Scientist: The target is a chromate resistance protein from Acinetobacter that contains a ChrB domain, and our sequence may be just one domain of it.

The target sequence: SLSTFKKELHRLKSLFATVPFEQQLKVLCKQDFQNKIWATRKRPWVDRLASAWIIQKFVDPQAKFIWLEHPNDCPKDTLGFDFDDAQFTHINHLVTFEVLMHSFELQNPALNKIAEIVHFLDVGGNEPAEALGIEKILQGLRSTITDDDQLLHLSNHIFDGLYADFQRNLT

The starting nanobody: QVQLQESGGGLVQAGGSLRLSCAASGSSISNDVVGWYRQAPGKQREFVAISGTDQIYYAGSVKGRFTISRDNAKNTVYLQMNSLEPEDTAVYYCNVRQNRVDYWGQGTQVTVSA

Predicted structure:
Amino acid sequence: SLSTFKKELHRLKSLFATVPFEQQLKVLCKQDFQNKIWATRKRPWVDRLASAWIIQKFVDPQAKFIWLEHPNDCPKDTLGFDFDDAQFTHINHLVTFEVLMHSFELQNPALNKIAEIVHFLDVGGNEPAEALGIEKILQGLRSTITDDDQLLHLSNHIFDGLYADFQRNLT
Amino acid sequence: QVQLQESGGGLVQAGGSLRLSCAASGSSISNDVVGWYRQAPGKQREFVAISGTDQIYYAGSVKGRFTISRDNAKNTVYLQMNSLEPEDTAVYYCNVRQNRVDYWGQGTQVTVSA
């Protein structure tokens, strides 16, 4: 019945709610992830664009990205992100951007502010002041740019700008 | 500083095979991420096959039919294309990522007739 199904859903959610955050994420070494090919679904939206940005900026500056038509085009042992069974994807309440931050120990106040924007735009919650403006700009870029490498290139400037401004405002 | 020259394109009937070559000069590409991309008329360029030192990715549409490989002695990257289909018709471009820069060849035309 629908009631029984809803009960089972709540039971599954509560199993994950009782596990401490740190026990679900491995801390990884950036040195193991240099000069790599990273894969995600084509036509990236906010979480995937931000995730690619943080990878290029802080994890693997030489990263090359491929944009998959289907997730099953990605071999199981490769660096996939933000799709089911990817090495880096949503865990519990965290979006992929946040998973990458914790996995590579990339926490600072400026990145935390970007994470709030990305989280809200991906899954909702408390709305940061910048979020809807950023969404409008990214929607415009995505709707006018069909080359996902070019879309990422331009989106990187947006995230670079946010990062720079948030850093200046921390003192 | 690396320069890339593709060769091996041409006209082939469906079901046939071609081997593309990409000769690099100016620097060694042995440790670089290398790849093949293609662009059909009126479409955006798309990846076909990409190789790093310990990773190889293929587009779903070519998996099982195309093989990327290298010959370090010749500083050359290859794309073996088997079981060709008319949908494979495109200009094929070689790519090398070196020192944070993407280098491209000028492309070689592959035309697959029905």

Both are numbered sequentially, with no antibody numbering scheme. Where is the site?

Colleague: It centers on target strand residues Lys36, Ile37, Lys64, Ile66 and Leu68, with loops around Asn35, Gln62, Pro75 and Thr146. All the structures and binding effects here are computed, and none is measured. We compare each candidate with the template, the best design so far.

Scientist: What does Asn99Tyr do in the binder's CDR3?

Colleague: Predicted affinity decreases sharply. Asn99 only grazes the target's Gln62, and the candidate has no reliable pose. A bulky ring may disturb the loop, but so light a contact explains little.

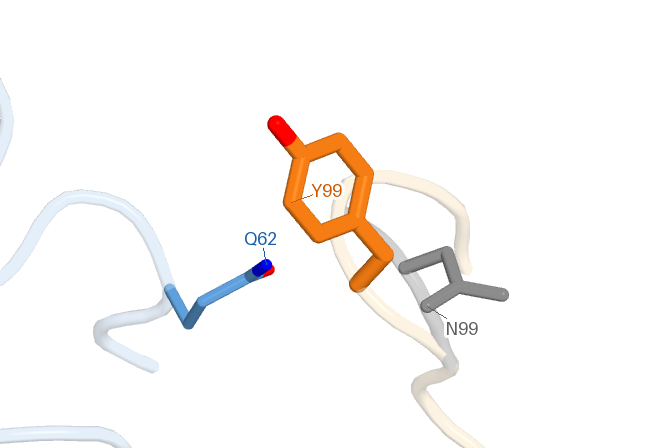
Asn99Tyr overlaid on the template's pose near target Gln62, with the old side chain gray, the new one orange and target residues blue. Throughout, dashed lines are the polar contacts of just the one model drawn; the discussion ignores those that don't recur across predictions.

Scientist: And Arg97Lys, in the same loop?

Colleague: It is inferior by the score. Arg97 packs against the target's Lys64 despite their like charges. Lysine keeps the positive charge but lacks arginine's broad, flat end, so it may retain the repulsion while packing less well. Its placement is too uncertain to confirm that.

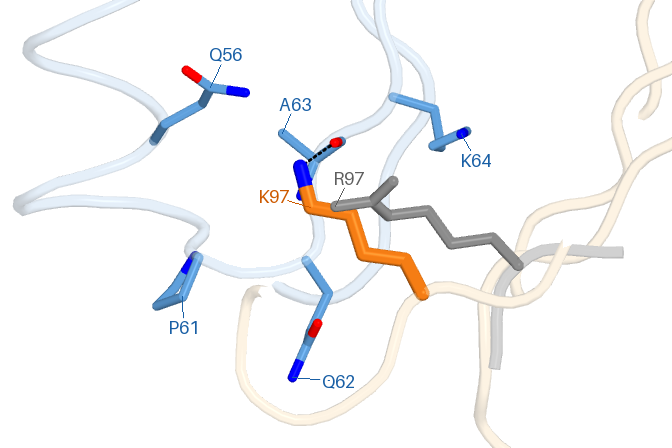
Arg97Lys with target residues Pro61, Gln62, Ala63 and Lys64.

Scientist: How about Asp54Asn in CDR2 together with Arg100Gln in CDR3?

Colleague: Predicted affinity is about unchanged, so the template stays. Asp54's salt bridge to target Lys36 disappears, and Asn54 merely brushes target Asp77. Gln100, like the arginine, rests on target Pro61 and hydrogen-bonds through its backbone to target Gln62. The binder's Thr53 gains hydrogen bonds to the backbone of target Gln34 and Asn35, which may offset the lost bridge.

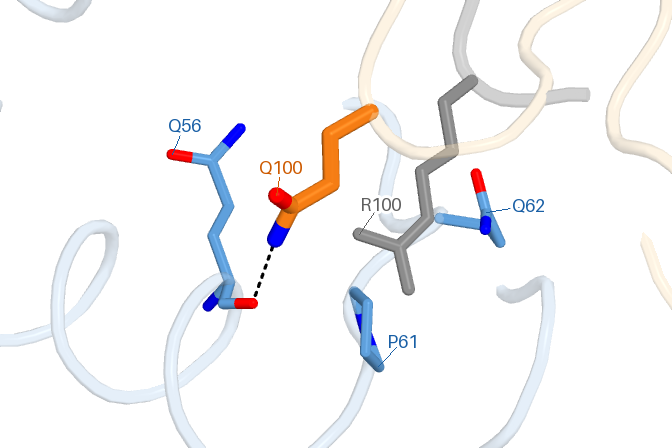
Arg100Gln beside target Pro61 and Gln62.

Scientist: What about Ser51Asp in CDR2 with Arg100Asn?

Colleague: That candidate is far inferior by the score and has no dependable pose. Ser51 sits at the edge of the target's hydrophobic Ile37, where a charge could be costly, and Asn100 might not reach target Pro61 as arginine does. We cannot separate the two effects.

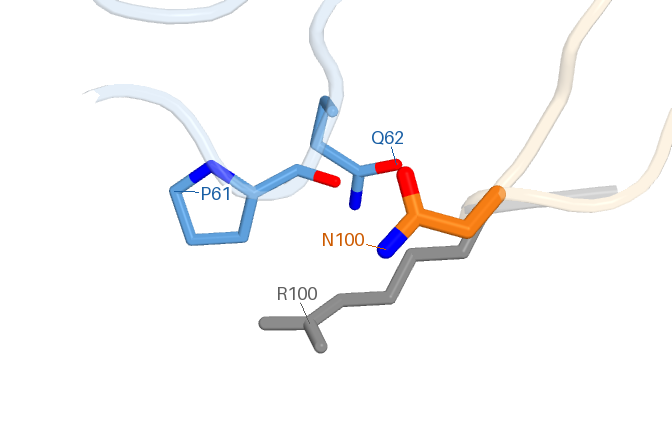
Arg100Asn overlaid on the template's pose, with target Pro61 and Gln62.

Scientist: Suppose we pair Ile56Thr in CDR2 with Arg100Gly.

Colleague: There is a large decrease in predicted affinity. Ile56 has only a glancing contact with target Pro75. Glycine removes the side chain lying against target Pro61 and may loosen CDR3. With no trustworthy pose, either substitution could be responsible.

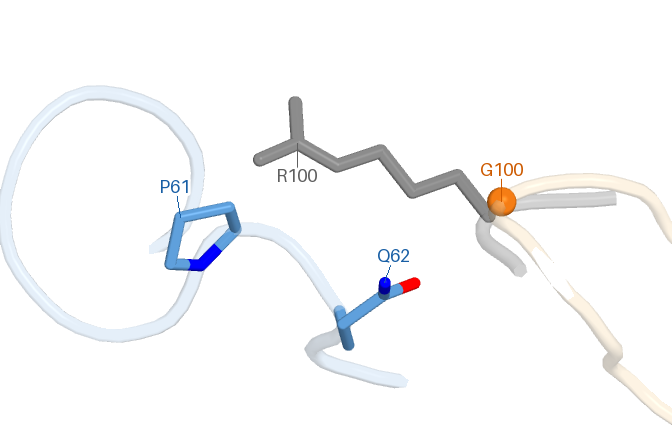
Arg100Gly superimposed on the template's pose near target Pro61 and Gln62.

Scientist: What comes of Gln55Trp in CDR2 plus Asn99Thr?

Colleague: By the score it is much inferior. Gln55 packs against target Ile37 and hydrogen-bonds to its backbone, an arrangement a rigid indole would probably struggle to copy. But Asn99, at the fringe of target Gln62, changes too, and no clear binding mode emerges to assign the blame.

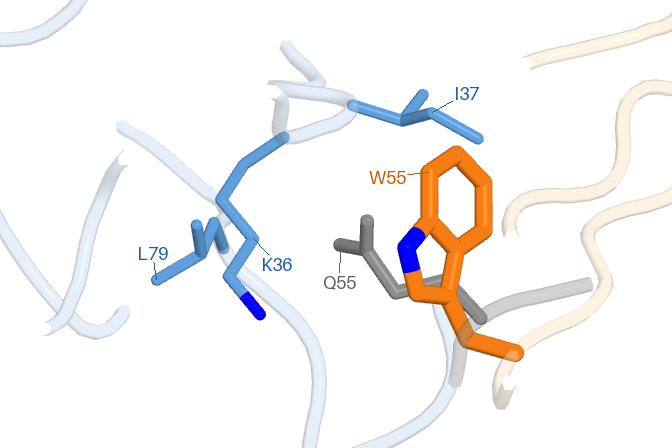
Gln55Trp laid onto the template's pose, with target Lys36, Ile37 and Leu79.

Scientist: And Ile50Val with Tyr57Trp, both in CDR2?

Colleague: Predicted affinity decreases steeply. Ile50 covers target Ile37 and Ile66, while Tyr57 lies against target Ile66, Cys74 and Pro75. Shrinking one side chain and enlarging the other could spoil this hydrophobic fit, although the candidate's pose is too doubtful to show how.

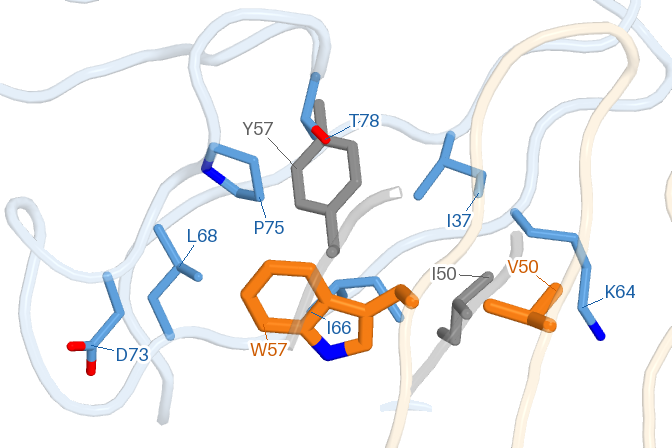
Ile50Val and Tyr57Trp with target residues including Ile37, Ile66 and Pro75.

Scientist: What happens with Asn95Ile, at the base of CDR3?

Colleague: It is far inferior by the score, without a credible pose. Asn95 makes only slight contact with target Lys64. A small polar amide may suit that charged neighbor better than a branched hydrocarbon does, but the contact alone does not account for such a drop.

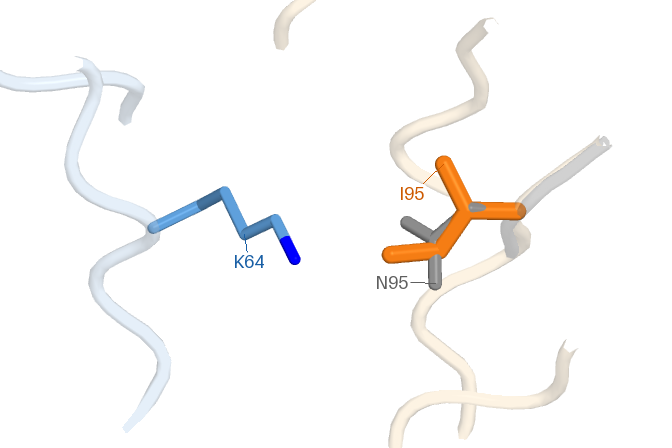
Asn95Ile overlaid on the template's pose beside target Lys64.

Scientist: How does Tyr57Gln fare?

Colleague: Predicted affinity decreases greatly. The tyrosine ring offers a broad surface to target Ile66, Cys74 and Pro75. A flexible, polar glutamine presumably cannot cover that patch as well, though its actual contacts remain unresolved.

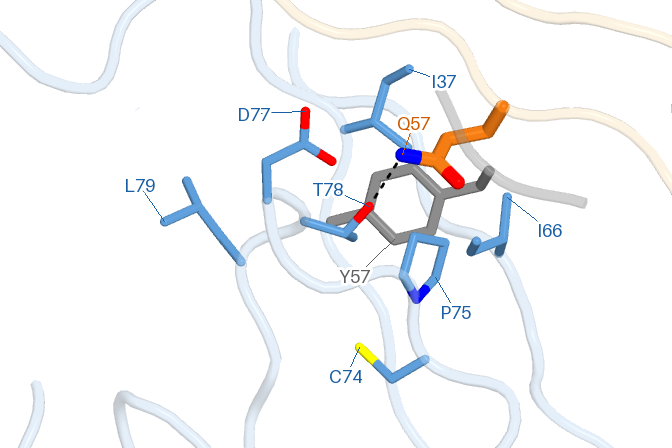
Tyr57Gln with target residues including Ile66, Cys74 and Pro75.

Scientist: And Gln55Tyr?

Colleague: The score puts it far below the template, and it finds no convincing pose. This substitution comes alone, so it shows that position 55 is sensitive in its own right. The likely cost is glutamine's hydrogen bond to the backbone of target Ile37, along with the space a ring needs.

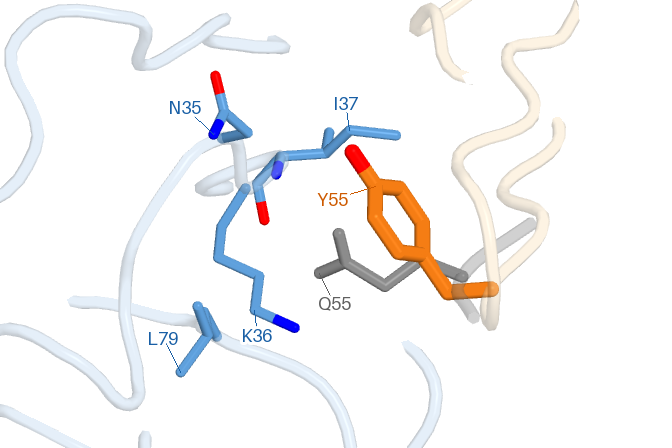
Gln55Tyr superimposed on the template's pose, with target Asn35, Lys36 and Ile37.

Scientist: What does Asp54Glu do?

Colleague: Predicted affinity decreases. Asp54 pairs with target Lys36, and glutamate keeps the charge while adding a methylene. Its pose is uncertain, but since asparagine is tolerated in the earlier pair, a short side chain may matter more here than the charge.

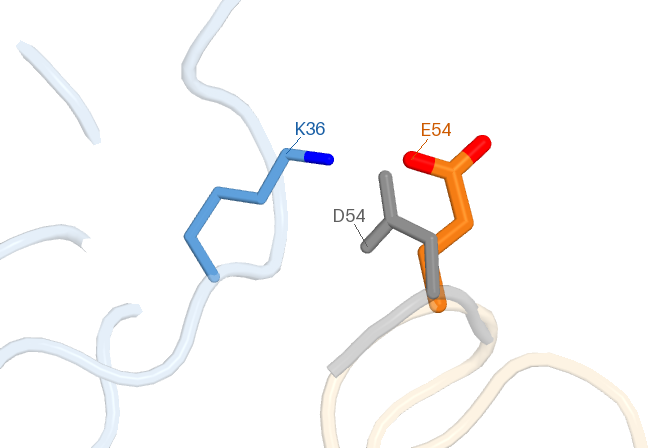
Asp54Glu next to target Lys36.

Scientist: What about Arg100Ser?

Colleague: It is level with the template by the score and is not carried forward. Serine trades packing on target Pro61 for a hydrogen bond to that residue's backbone, and the binder's main chain still bonds to target Gln62. With the glutamine result, this suggests that position 100 needs no positive charge as long as it holds this loop.

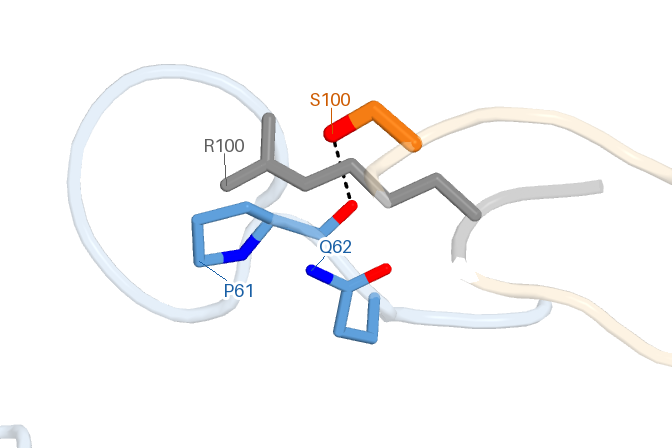
Arg100Ser with target Pro61 and Gln62.

Scientist: What is the effect of Gly52Asn in CDR2?

Colleague: Predicted affinity increases, and this candidate becomes the template. Gly52 hardly reaches target Ile37, whereas asparagine hydrogen-bonds to the backbone of target Asn35. The binder's Ile50 also gains packing against target Lys64, and the binder's Arg97 no longer holds its charge close to that lysine. The new bond plausibly anchors CDR2 and lets the interface settle.

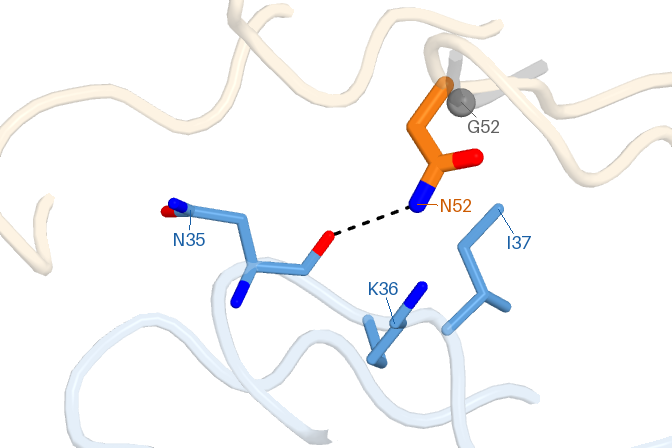
Gly52Asn with target Asn35, Lys36 and Ile37.

Scientist: On that template, what does Asp102Gln do in CDR3?

Colleague: It brings a large decrease in predicted affinity. Asp102 forms a salt bridge with target Lys64, which neutral glutamine cannot do, and no reliable pose remains. This charge pair seems to matter more than the one at target Lys36.

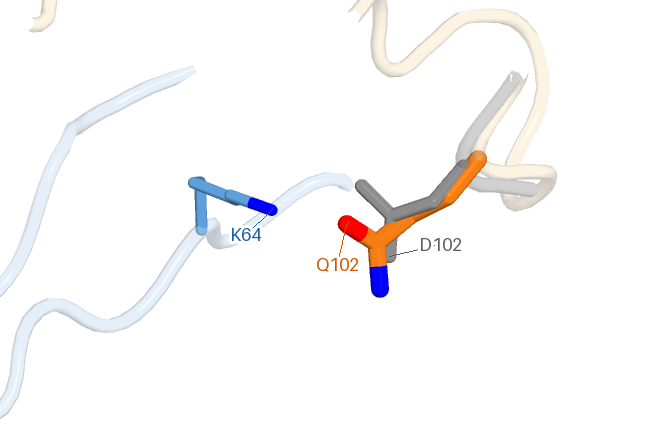
Asp102Gln overlaid on the template's pose beside target Lys64.

Scientist: How about Val33Thr in CDR1 together with Arg97Trp?

Colleague: The pair is superior by the score, and both substitutions enter the template. Thr33 keeps valine's packing on target Ile37 but not on Lys64. Arg97 packs on target Lys64 and, in the outgoing template, bonds to the backbone of target Ala63. Trp97 packs on both and bonds to the backbone of target Gln62 instead. A neutral ring may suit the lysine's hydrocarbon stem, though neither substitution is tested alone.

The binder's Arg100 also gains a hydrogen bond to the backbone of target Pro61. There are costs: the binder's Asn95 loses a hydrogen bond to target Lys64, its Tyr57 leaves target Pro75, and its Asp102 approaches the like-charged target Asp149.

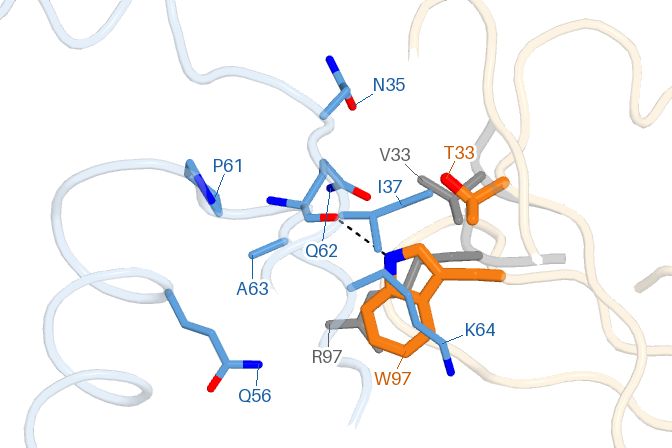
Val33Thr and Arg97Trp with target residues including Ile37, Gln62, Ala63 and Lys64.

Scientist: What does Tyr57Ile do from there?

Colleague: Predicted affinity decreases sharply. In this template, Tyr57 packs on target Ile37, Ile66 and Thr78 and hydrogen-bonds to the backbone of target Leu79. Isoleucine keeps Ile37 and Thr78 and picks up target Pro75 and Asp77, but loses Ile66 and the hydrogen bond. Framework contacts go too, from the binder's Gln44 to target Thr146 and from its Phe47 to target Leu68. Hydrophobicity alone apparently cannot replace tyrosine's shape and hydroxyl.

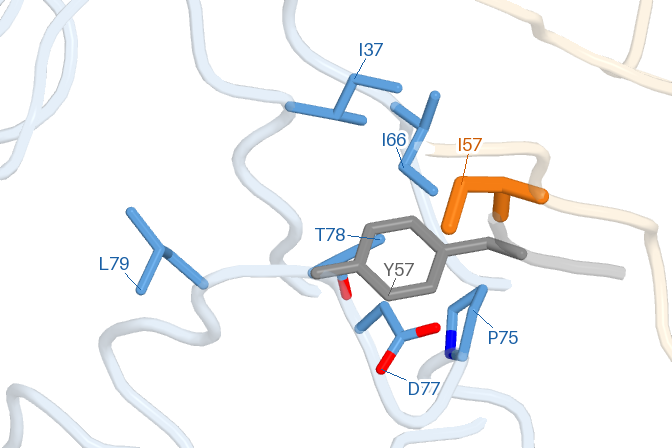
Tyr57Ile with target residues including Ile37, Ile66, Thr78 and Leu79.

Scientist: And Asn52Glu?

Colleague: It is much inferior by the score, with no secure pose. Asn52 bonds to the backbone of target Asn35 and packs on target Ile37. Glutamate is longer, cannot donate a side-chain hydrogen bond, and would put a charge beside a hydrophobic residue. Any of these could explain the loss.

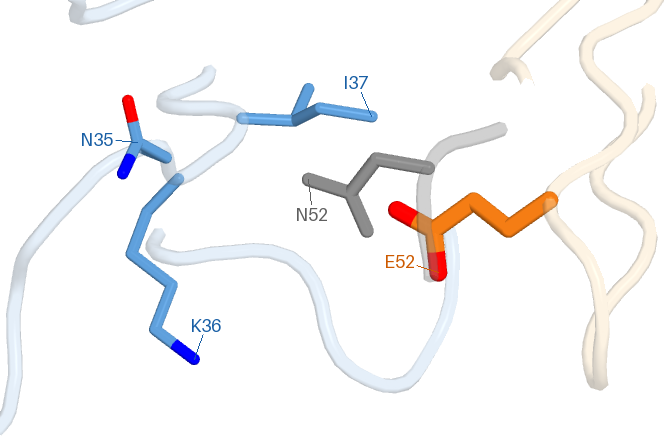
Asn52Glu with target Asn35, Lys36 and Ile37.

Scientist: What about Gln55Phe?

Colleague: Predicted affinity decreases by a wide margin. Gln55 now lies along target Lys36 and Ile37 and still bonds to the Ile37 backbone. A phenyl ring cannot make that bond, and the candidate has no well-defined pose. As with tyrosine and tryptophan, an aromatic seems ill suited here.

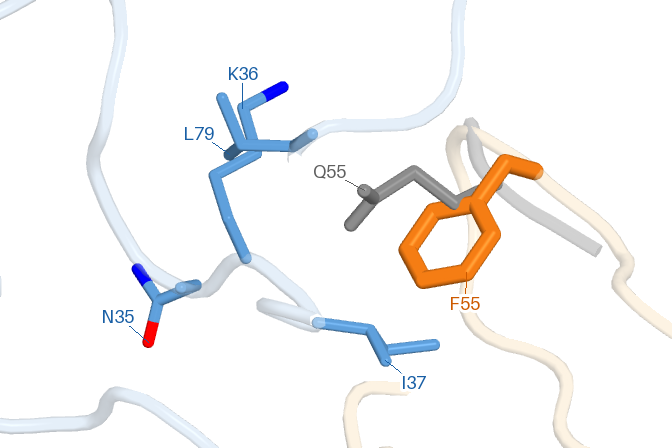
Gln55Phe laid onto the template's pose, with target Asn35, Lys36 and Ile37.

Scientist: Which design is best overall?

Colleague: The template carrying Val33Thr, Gly52Asn and Arg97Trp. It is far superior to the start by the score, although its predicted interface is only moderately confident.

Its sequence: QVQLQESGGGLVQAGGSLRLSCAASGSSISNDTVGWYRQAPGKQREFVAISNTDQIYYAGSVKGRFTISRDNAKNTVYLQMNSLEPEDTAVYYCNVWQNRVDYWGQGTQVTVSA

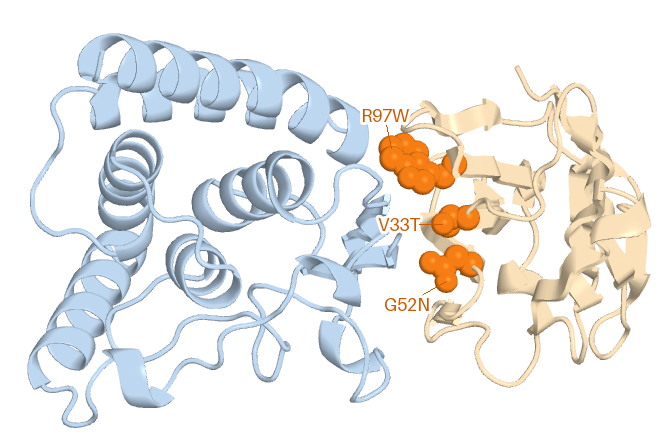
The whole final complex, with the target pale blue, the binder pale orange and side chains that differ from the start as orange spheres.

Scientist: So what does this target want from a binder?

Colleague: The predictions favor covering target Ile37, Ile66 and Leu68 with the binder's Phe47, Ile50 and Tyr57, with tyrosine preferred over every replacement tried. They favor amides at binder positions 52 and 55, bonding to the backbone of target Asn35 and Ile37. Target Lys64 appears to want an acid at binder position 102 and a broad side chain at 97, best seen with Trp97 accompanied by Thr33. Binder position 100 accepts arginine, glutamine or serine against target Pro61 and Gln62, and position 54 seems to prefer a short side chain.

The predictions argue against aromatics at binder position 55, glutamate at 52 or 54, lysine at 97 and glutamine at 102. They also disfavor isoleucine at 95 and tyrosine at 99, so a position with little contact is not necessarily free to change.